# Designing a minibinder against YtrA

The target is the bacterial HTH-type transcriptional repressor YtrA: MTTLRIDPDSSRPPFEQLRRQLTDQILSRRLPAGTKLPAVRRLAADLALAPNTVARAYRELEAEGLLITRGRNGTTVAPVAAPTEENRHRAEELTAGYVAGMRELGFGDDAILMTLRQAL

The starting design is a 90-residue minibinder: SKEEEEKENKKIADKLREKFKEFLELLKEVEDEDPEAKELVKSVKLSFWIYKNEPDEPWTNKDVENLRGYYNRYYRFLKRKGLKPGIKLQ

This is the structural model for those sequences.
């Protein structure tokens, strides 16, 4: 059960909103591996988006390894290593450690974010 | 009927796809020099990707409307650049 909502008044472009929502649902396993996504043309109609906007999102997620497109079989959620509950907890611990360590070195919030963004 | 409508729409989509191939070649002639042409090349390639990867998805009237919109956008740009689509003398 996937809910996608595009806010036309948001400062984020519709493409970015769609990409972020799909990424979150895939990584949270609300869209499990092997789940077939709607056809691009149908999802575009449902969201009132241009078809190329949806196609771009699908292609970028495929490039990131989150989706697989197989011609007639359409686009499906890739078999990614989704975080286990244990790995989710470990990720939370790593993040807290990163922030605490950076603050001990004298970095402020903006510098902490910038440093992380540069590492991605 | 709906089946007849979808068959006709597929024929229209197939015809437009063939025209998009011609548009792509013309757009590529100016792609390196014109940022708008570069974006239109990306747009045509996305349209091909959809067509290739959704062959069994029915073609609705809205789908054809969207393709005609893309067609008009590509055609107007090419005409403005003097790259006359649809007429090539041998």
């Amino acid at each position: 059960m996937t809910t996608l909502r595009i806010d036309p008044d948001s400062s984020r472009p519709p493409f970015e909103q769609l990409r972020r929502q799909l990424t979150d649902q895939i990584l949270s396993r609300r869209l499990p591996a092997g789940t077939k996504l709607p056809a691009v043309r149908r999802l575009a109609a449902d969201l009132a988006l241009a078809p190329n906007t949806v196609a771009r999102a699908y292609r970028e997620l495929e490039a990131e390894g989150l989706l697989i497109t197989r011609g007639r079989n359409g686009t499906t959620v890739a078999p990614v290593a989704a975080p286990t509950e244990e790995n989710r907890h470990r990720a939370e611990e790593l993040t807290a450690g990163y922030v605490a360590g950076m603050r001990e070195l004298g970095f402020g919030d903006d510098a902490i974010l910038m440093t992380l963004r540069q590492a991605l | 009927s709906k089946e007849e409508e979808e068959k006709e729409n597929k024929k229209i989509a197939d015809k437009l796809r063939e025209k998009f191939k011609e548009f792509l070649e013309l757009l590529k002639e100016v792609e390196d020099e014109d940022p708008e042409a570069k974006e239109l090349v990306k747009s045509v390639k996305l349209s091909f990707w959809i067509y290739k990867n959704e062959p069994d998805e029915p073609w609705t009237n809205k789908d054809v409307e969207n393709l005609r919109g893309y067609y008009n956008r590509y055609y107007r740009f090419l005409k403005r650049k003097g790259l006359k689509p649809g007429i090539k003398l041998q």

The site on YtrA is rich in arginine. Target helices supply Val40, Arg41, Arg42, Pro51, Asn52, Ala55, Arg56, Tyr58 and Arg59, with Thr69 and Gly71 in a strand and Ala39 and Arg72 in loops. The binder meets it with helix 2, helix 3 and the loop between them.

Every structure and outcome here is a computed prediction, with no laboratory measurement behind it. Each candidate mutates the incumbent, the best binder so far, and is compared with it.

## Candidate 1

Problem: In helix 2, Ser47 grazes target Asn52. In the loop, Glu54 and Glu57 form salt bridges with target Arg41 and Arg42, respectively. Would the p.Ser47Ala, p.Glu54Lys, p.Glu57Asn variant bind more weakly than the incumbent, or more strongly?

Solution: Much more weakly, the prediction says. No reliable binding arrangement emerges. Lysine beside arginines plausibly causes repulsion, though no mutation is tested alone.

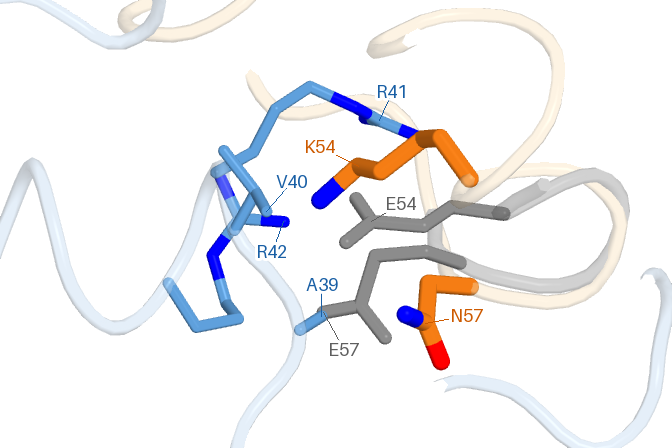
Mutations p.Glu54Lys and p.Glu57Asn (old side chains gray, new orange) are laid onto the incumbent's pose beside target Ala39, Val40, Arg41 and Arg42 (blue). Each close-up shows one of several predicted models, with close polar atoms joined by dashes; the text counts only contacts that most of the models share.

## Candidate 2

Problem: Loop residue Glu57 lies against target Ala39, Arg41 and Arg42. In helix 3, Tyr70 hydrogen-bonds to the backbone of target Asn52. Do p.Glu57Asp and p.Tyr70Asp make a better binder?

Solution: No, predicted binding is about the same, so the incumbent stays. Asp57 pairs with both arginines, while Asp70 makes no lasting contact and Glu54 loses its salt bridge to target Arg41. Gains and losses may cancel.

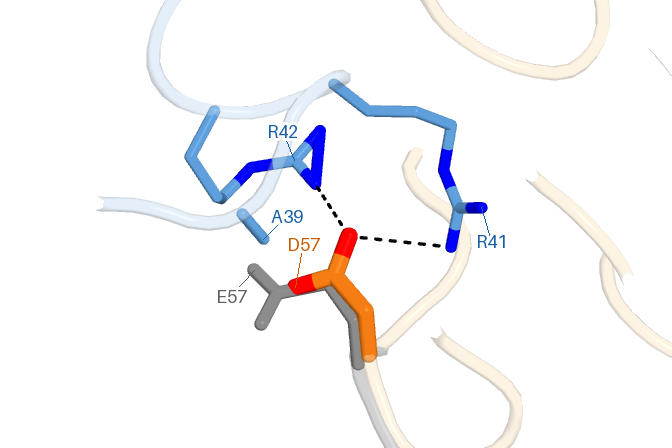
Mutation p.Glu57Asp appears with target Ala39, Arg41 and Arg42.

## Candidate 3

Problem: Asn53 in helix 2 touches target Thr69 and Gly71. Glu54 and helix 3's Asp63 both pair with target Arg41. Which bin fits p.Asn53Ile, p.Glu54Arg and p.Asp63Thr: stronger binder, weaker binder or no change?

Solution: A much weaker binder, as modelled. It cannot be placed with confidence. Removing two acids and adding an arginine probably spoils the charge match.

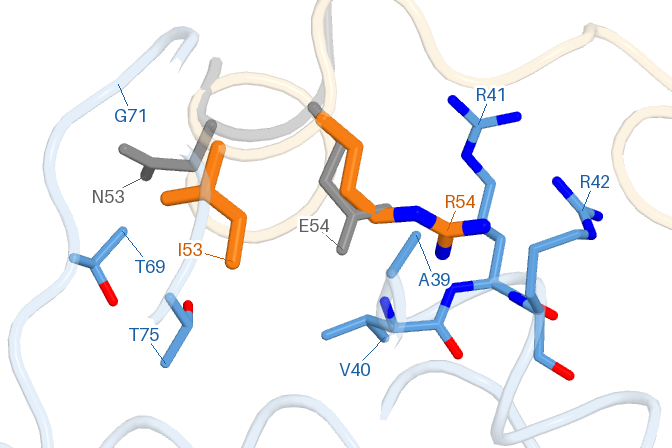
Mutations p.Glu54Arg and p.Asn53Ile are overlaid on the incumbent's pose near target Val40, Arg41, Thr69 and Gly71.

## Candidate 4

Problem: The loop acids Asp56 and Glu57 pair with target Arg72 and Arg42, respectively. Claim: p.Asp56Pro with p.Glu57Arg beats the incumbent. Agree or disagree?

Solution: Disagree; predicted binding is far worse. No convincing complex forms. Arginine may repel the basic site, and proline may distort the loop.

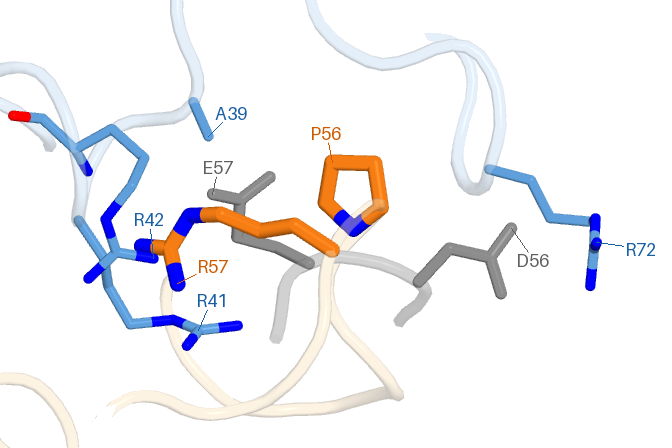
Mutations p.Glu57Arg and p.Asp56Pro are overlaid on the incumbent's pose near target Arg41, Arg42 and Arg72.

## Candidate 5

Problem: The binder's Lys52, in helix 2, has no stable target contact, while its Tyr70 rests against target Asn52 and bonds to that residue's backbone. Is p.Lys52Glu with p.Tyr70Met a gain, a loss or neutral for binding?

Solution: A predicted gain, and both mutations carry forward. Binder Glu52 still has no stable partner, Met70 only brushes target Asn52, and Glu57 stops packing against target Arg42. These contacts do not explain the gain, although a more negative binder may suit this positive site.

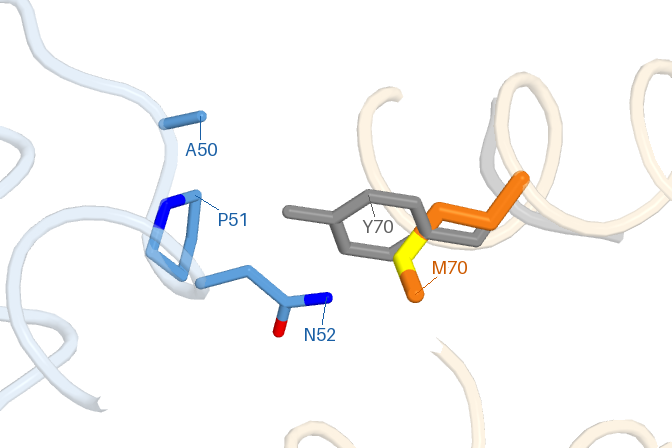
Mutation p.Tyr70Met appears with target Ala50, Pro51 and Asn52.

## Candidate 6

Problem: In helix 2, Ser43 hydrogen-bonds to target Asn52, and Ile50 nestles among target Val40, Arg41, Pro51 and Ala55. Asp63 pairs with target Arg41. Weaker or stronger: the binder with p.Ser43Asn, p.Ile50Met and p.Asp63Asn?

Solution: Far weaker, by prediction. Asn43 keeps only its backbone hydrogen bond, Met50 misses target Ala55, and Asn63 cannot form the salt bridge. Asn53 also loses its bond to target Gly71. Both shape and charge probably suffer.

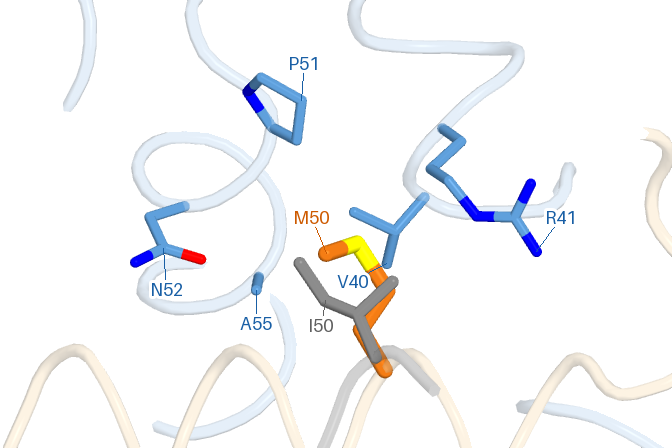
Mutation p.Ile50Met appears with target Val40, Arg41, Pro51 and Ala55.

## Candidate 7

Problem: Ser43 bonds to target Asn52, and its helix 2 neighbour Leu46 covers target Asn52, Ala55 and Arg56. Glu57 touches target Ala39 and Arg41. Would p.Ser43Val, p.Leu46Phe and p.Glu57Tyr make binding weaker or stronger?

Solution: Much weaker is the expectation. The binder finds no dependable placement. Valine lacks serine's hydroxyl, and the aromatic rings may crowd the interface.

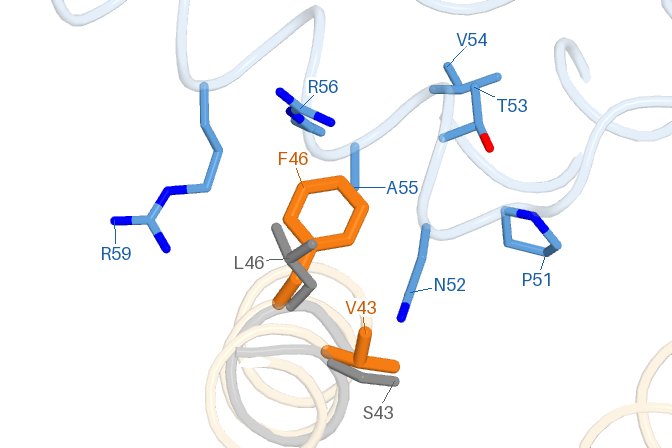
Mutations p.Leu46Phe and p.Ser43Val are overlaid on the incumbent's pose near target Asn52, Ala55 and Arg56.

## Candidate 8

Problem: Asn53 bonds to the backbone of target Gly71, while binder Glu57 and Asp63 engage target Arg41. Do p.Asn53Asp, p.Glu57Arg and p.Asp63Glu make a better binder?

Solution: No, a far worse one is predicted. Its position on the target is unresolved. As in candidate 4, Arg57 may be repelled, but the accompanying mutations could also matter.

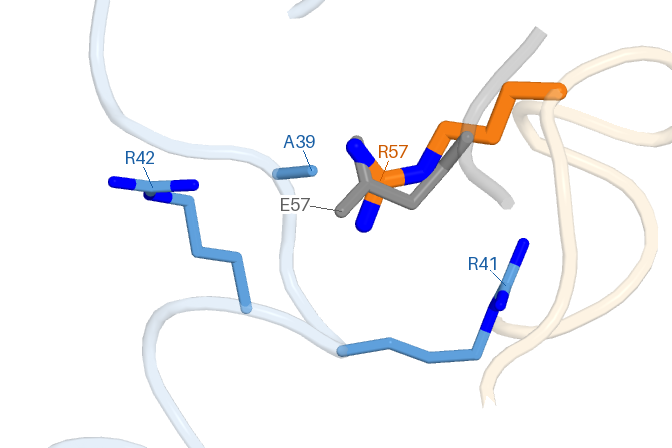
Mutation p.Glu57Arg is overlaid on the incumbent's pose near target Ala39, Arg41 and Arg42.

## Candidate 9

Problem: Leu46 covers target Asn52, Ala55 and Arg56. Asn53 meets target Thr69 and Gly71. Where does p.Leu46Asp with p.Asn53Thr belong: stronger binder, weaker binder or no change?

Solution: Weaker binder, as computed. Asp46 gains a salt bridge to target Arg59 but leaves target Ala55 and Arg56. Thr53 bonds, backbone to backbone, with target Gly74, and the bond to target Gly71 goes. The new polar contacts apparently fail to repay the losses.

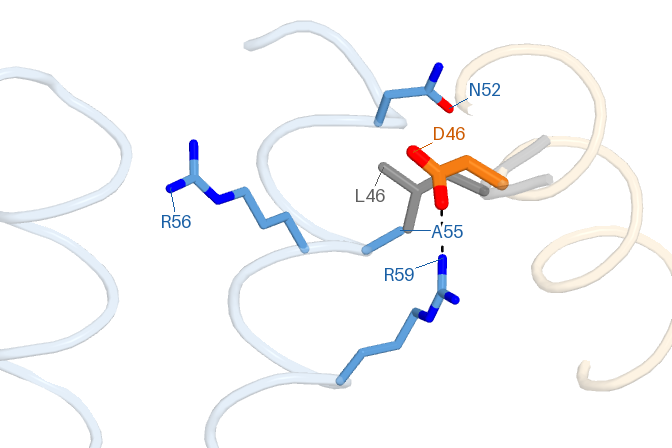
Mutation p.Leu46Asp appears with target Asn52, Ala55, Arg56 and Arg59.

## Candidate 10

Problem: Leu46 and Ile50 both touch target Ala55, and Glu57 leans on target Ala39 and Arg41. Claim: p.Leu46Ile, p.Ile50Met and p.Glu57Tyr improve on the incumbent. Agree or disagree?

Solution: Disagree; modelled binding is much worse. No trustworthy arrangement appears. Both helix mutations stay hydrophobic, so exact shape may matter, unless Tyr57 is responsible.

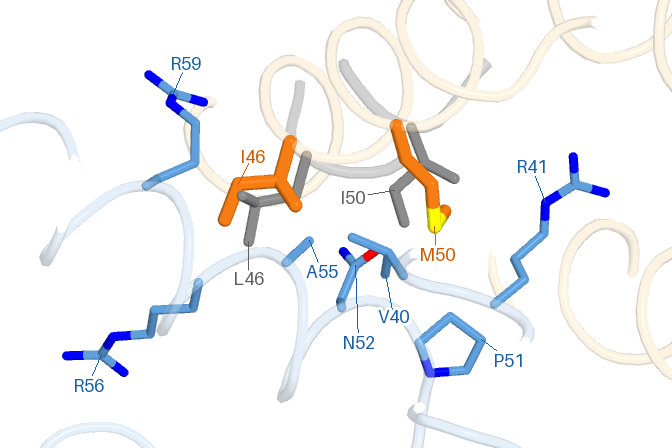
Mutations p.Ile50Met and p.Leu46Ile appear with target Val40, Pro51, Ala55 and Arg56.

## Candidate 11

Problem: Ser43 bonds to target Asn52. In the loop, Pro55 rests on target Arg72, and Glu57 on target Ala39 and Arg41. Are p.Ser43Glu, p.Pro55Glu and p.Glu57Ala together a gain, a loss or neutral?

Solution: A large predicted loss. Glu43 and Ala57 keep only backbone hydrogen bonds, Glu55 hardly reaches target Arg72, and Asn66 leaves target Pro51. Extra negative charge seems unable to replace a close fit.

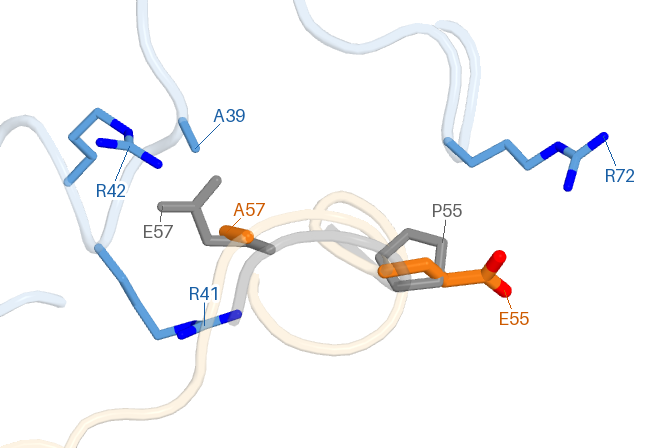
Mutations p.Glu57Ala and p.Pro55Glu appear with target Ala39, Arg41, Arg42 and Arg72.

## Candidate 12

Problem: Besides its salt bridge, Glu54 hydrogen-bonds to the backbone of target Val40 and Arg41. Glu57 touches target Ala39 and Arg41. Weaker or stronger: the binder with p.Glu54Asp and p.Glu57Asp?

Solution: Weaker, by prediction. Asp54 gives up those bonds and pairs with target Lys36, while Asp57 pairs with target Arg41 and Arg42. Since candidate 2 tolerates Asp57, the shorter reach of Asp54 is the likelier cause.

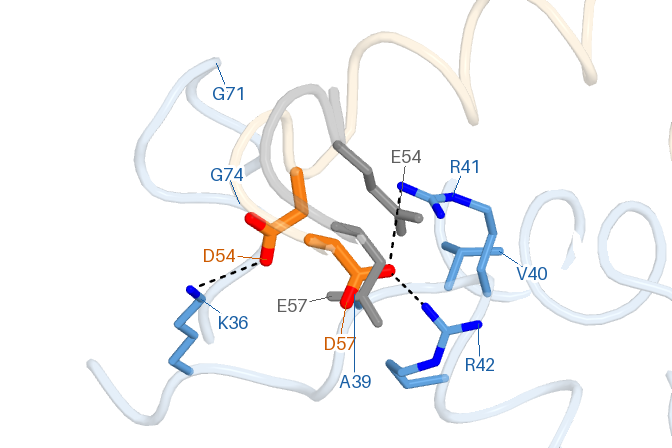
Mutations p.Glu57Asp and p.Glu54Asp appear with target Lys36, Val40, Arg41 and Arg42.

## Candidate 13

Problem: Leu46 covers target Asn52, Ala55 and Arg56. Glu54 grips target Val40 and Arg41. Would p.Leu46Ala with p.Glu54Gln bind more weakly or more strongly?

Solution: Much more weakly, as modelled. The complex is too uncertain to assign contacts. Alanine offers less packing surface and glutamine has no charge, so either could contribute.

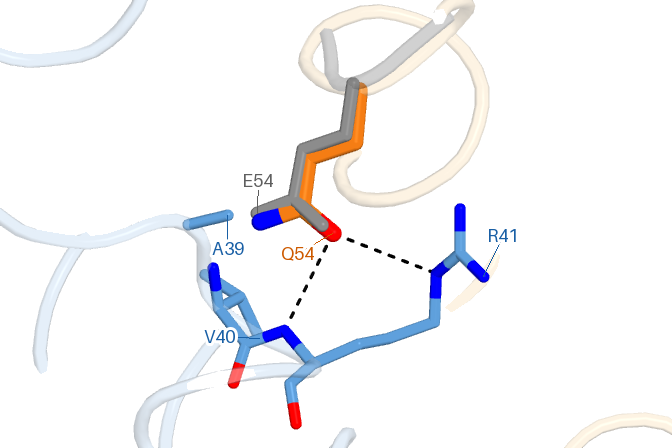
Mutation p.Glu54Gln appears with target Ala39, Val40 and Arg41.

## Candidate 14

Problem: Ser47 skims target Asn52, and Ile50 sits among target Val40, Arg41, Pro51 and Ala55. Do p.Ser47Asp and p.Ile50Lys make a better binder?

Solution: No, a much worse one is expected. No clear binding mode remains. Placing lysine in a largely nonpolar patch beside an arginine is probably costly.

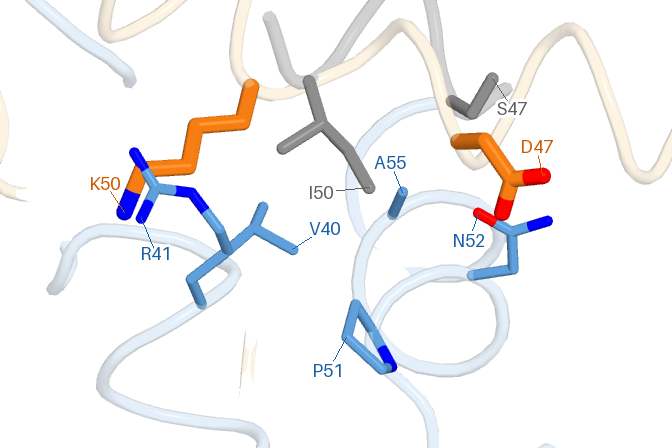
Mutations p.Ile50Lys and p.Ser47Asp are overlaid on the incumbent's pose near target Val40, Pro51, Asn52 and Ala55.

## Candidate 15

Problem: Trp49 in helix 2 spans target Val40, Ala55, Tyr58, Arg59 and Thr69. Asn53 bonds to target Gly71, and Glu57 touches target Arg41. Which bin takes p.Trp49Phe, p.Asn53Gly and p.Glu57Gln: stronger, weaker or no change?

Solution: Far weaker, as computed. The binder has no credible placement. A smaller ring may cover less surface, and glycine may loosen the helix end.

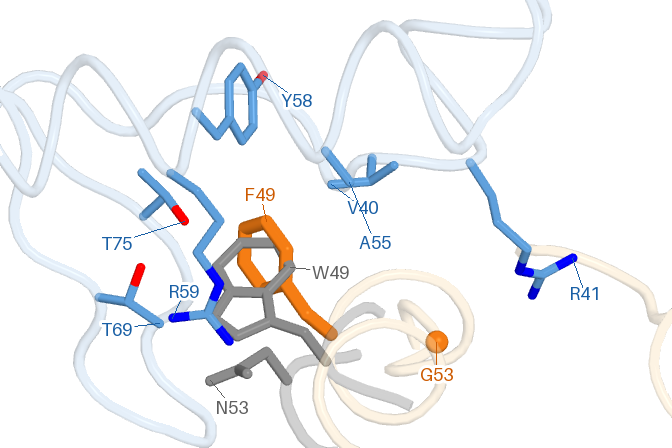
Mutations p.Trp49Phe and p.Asn53Gly appear with target Ala55, Tyr58, Arg59 and Thr69.

## Candidate 16

Problem: Leu46 covers target Asn52, Ala55 and Arg56. Asp56 pairs with target Arg72, and Met70 brushes target Asn52. Claim: p.Leu46Asp, p.Asp56Ala and p.Met70Gln give a better binder. Agree or disagree?

Solution: Disagree; predicted binding is far worse. Asp46 forms salt bridges with target Arg56 and Arg59, yet both it and Trp49 lose target Ala55. Ala56 has no lasting partner, and Gln70 only grazes target Asn52. As in candidate 9, new salt bridges seem a poor trade for packing.

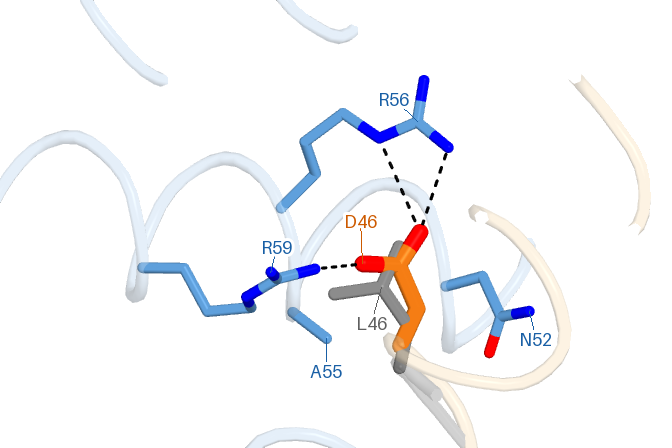
Mutation p.Leu46Asp appears with target Asn52, Ala55, Arg56 and Arg59.

## Candidate 17

Problem: Ile50 fills the patch around target Val40, Asn53 bonds to target Gly71, and Glu57's backbone bonds to target Arg41. Are p.Ile50Phe, p.Asn53Pro and p.Glu57Pro a gain, a loss or neutral?

Solution: A large computed loss. No well-defined complex emerges. The prolines may deform the helix and loop, and phenylalanine may be too bulky.

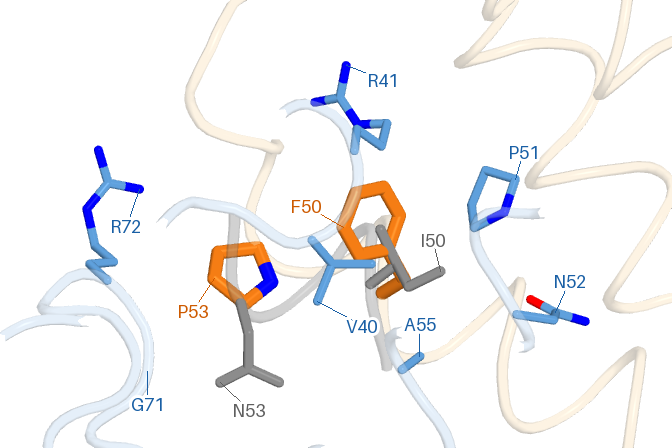
Mutations p.Ile50Phe and p.Asn53Pro are overlaid on the incumbent's pose near target Val40, Pro51, Ala55 and Gly71.

## Candidate 18

Problem: Ser47 and Met70 scarcely reach target Asn52, while Glu57 touches target Ala39 and Arg41. Weaker or stronger: the binder with p.Ser47Gln, p.Glu57Leu and p.Met70Tyr?

Solution: Stronger, by prediction, and all three mutations are kept. Gln47 hydrogen-bonds to target Asn52. The restored Tyr70 bonds to that residue's backbone and lies against target Pro51 and Asn52. Leu57 retains its backbone bond and packs along target Arg41 and Arg42, suggesting that position 57 needs no charge. No mutation can be credited alone.

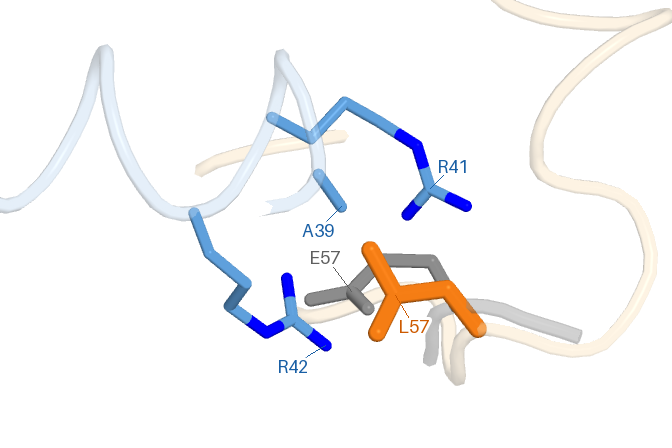
Mutation p.Glu57Leu appears with target Ala39, Arg41 and Arg42.

## What YtrA wants from a binder

The best predicted design is candidate 18, which differs from the start by p.Ser47Gln, p.Lys52Glu and p.Glu57Leu: SKEEEEKENKKIADKLREKFKEFLELLKEVEDEDPEAKELVKSVKLQFWIYENEPDLPWTNKDVENLRGYYNRYYRFLKRKGLKPGIKLQ

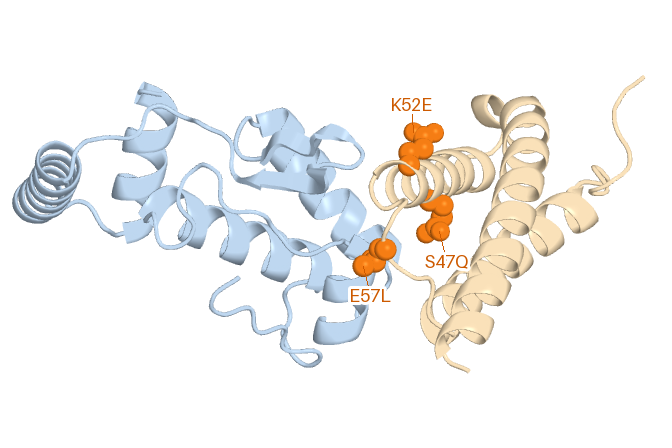
The final complex shows the target in pale blue and the binder in pale orange, with side chains that differ from the start as orange spheres.

Because mutations come in groups, each position's preference is an inference. The predictions favor a hydrophobic face on helix 2, with Leu46, Trp49 and Ile50 gathered around target Ala55. They also favor well-placed acids: Glu54, long enough to reach the backbone of target Val40 and Arg41; Asp63, beside target Arg41 and Arg42; and Asp56, beside target Arg72.

At the edges, the favored side chains form hydrogen bonds. Ser43, Gln47 and Tyr70 surround target Asn52, and Asn53 reaches target Gly71. Binder position 57 accepts leucine or an acid, and glutamate at binder position 52 may help from a distance.

The predictions argue against positive charges at binder positions 50, 54 and 57, against new prolines or glycine where helix 2 meets the loop, and against reshaping the hydrophobic face or trading it for salt bridges.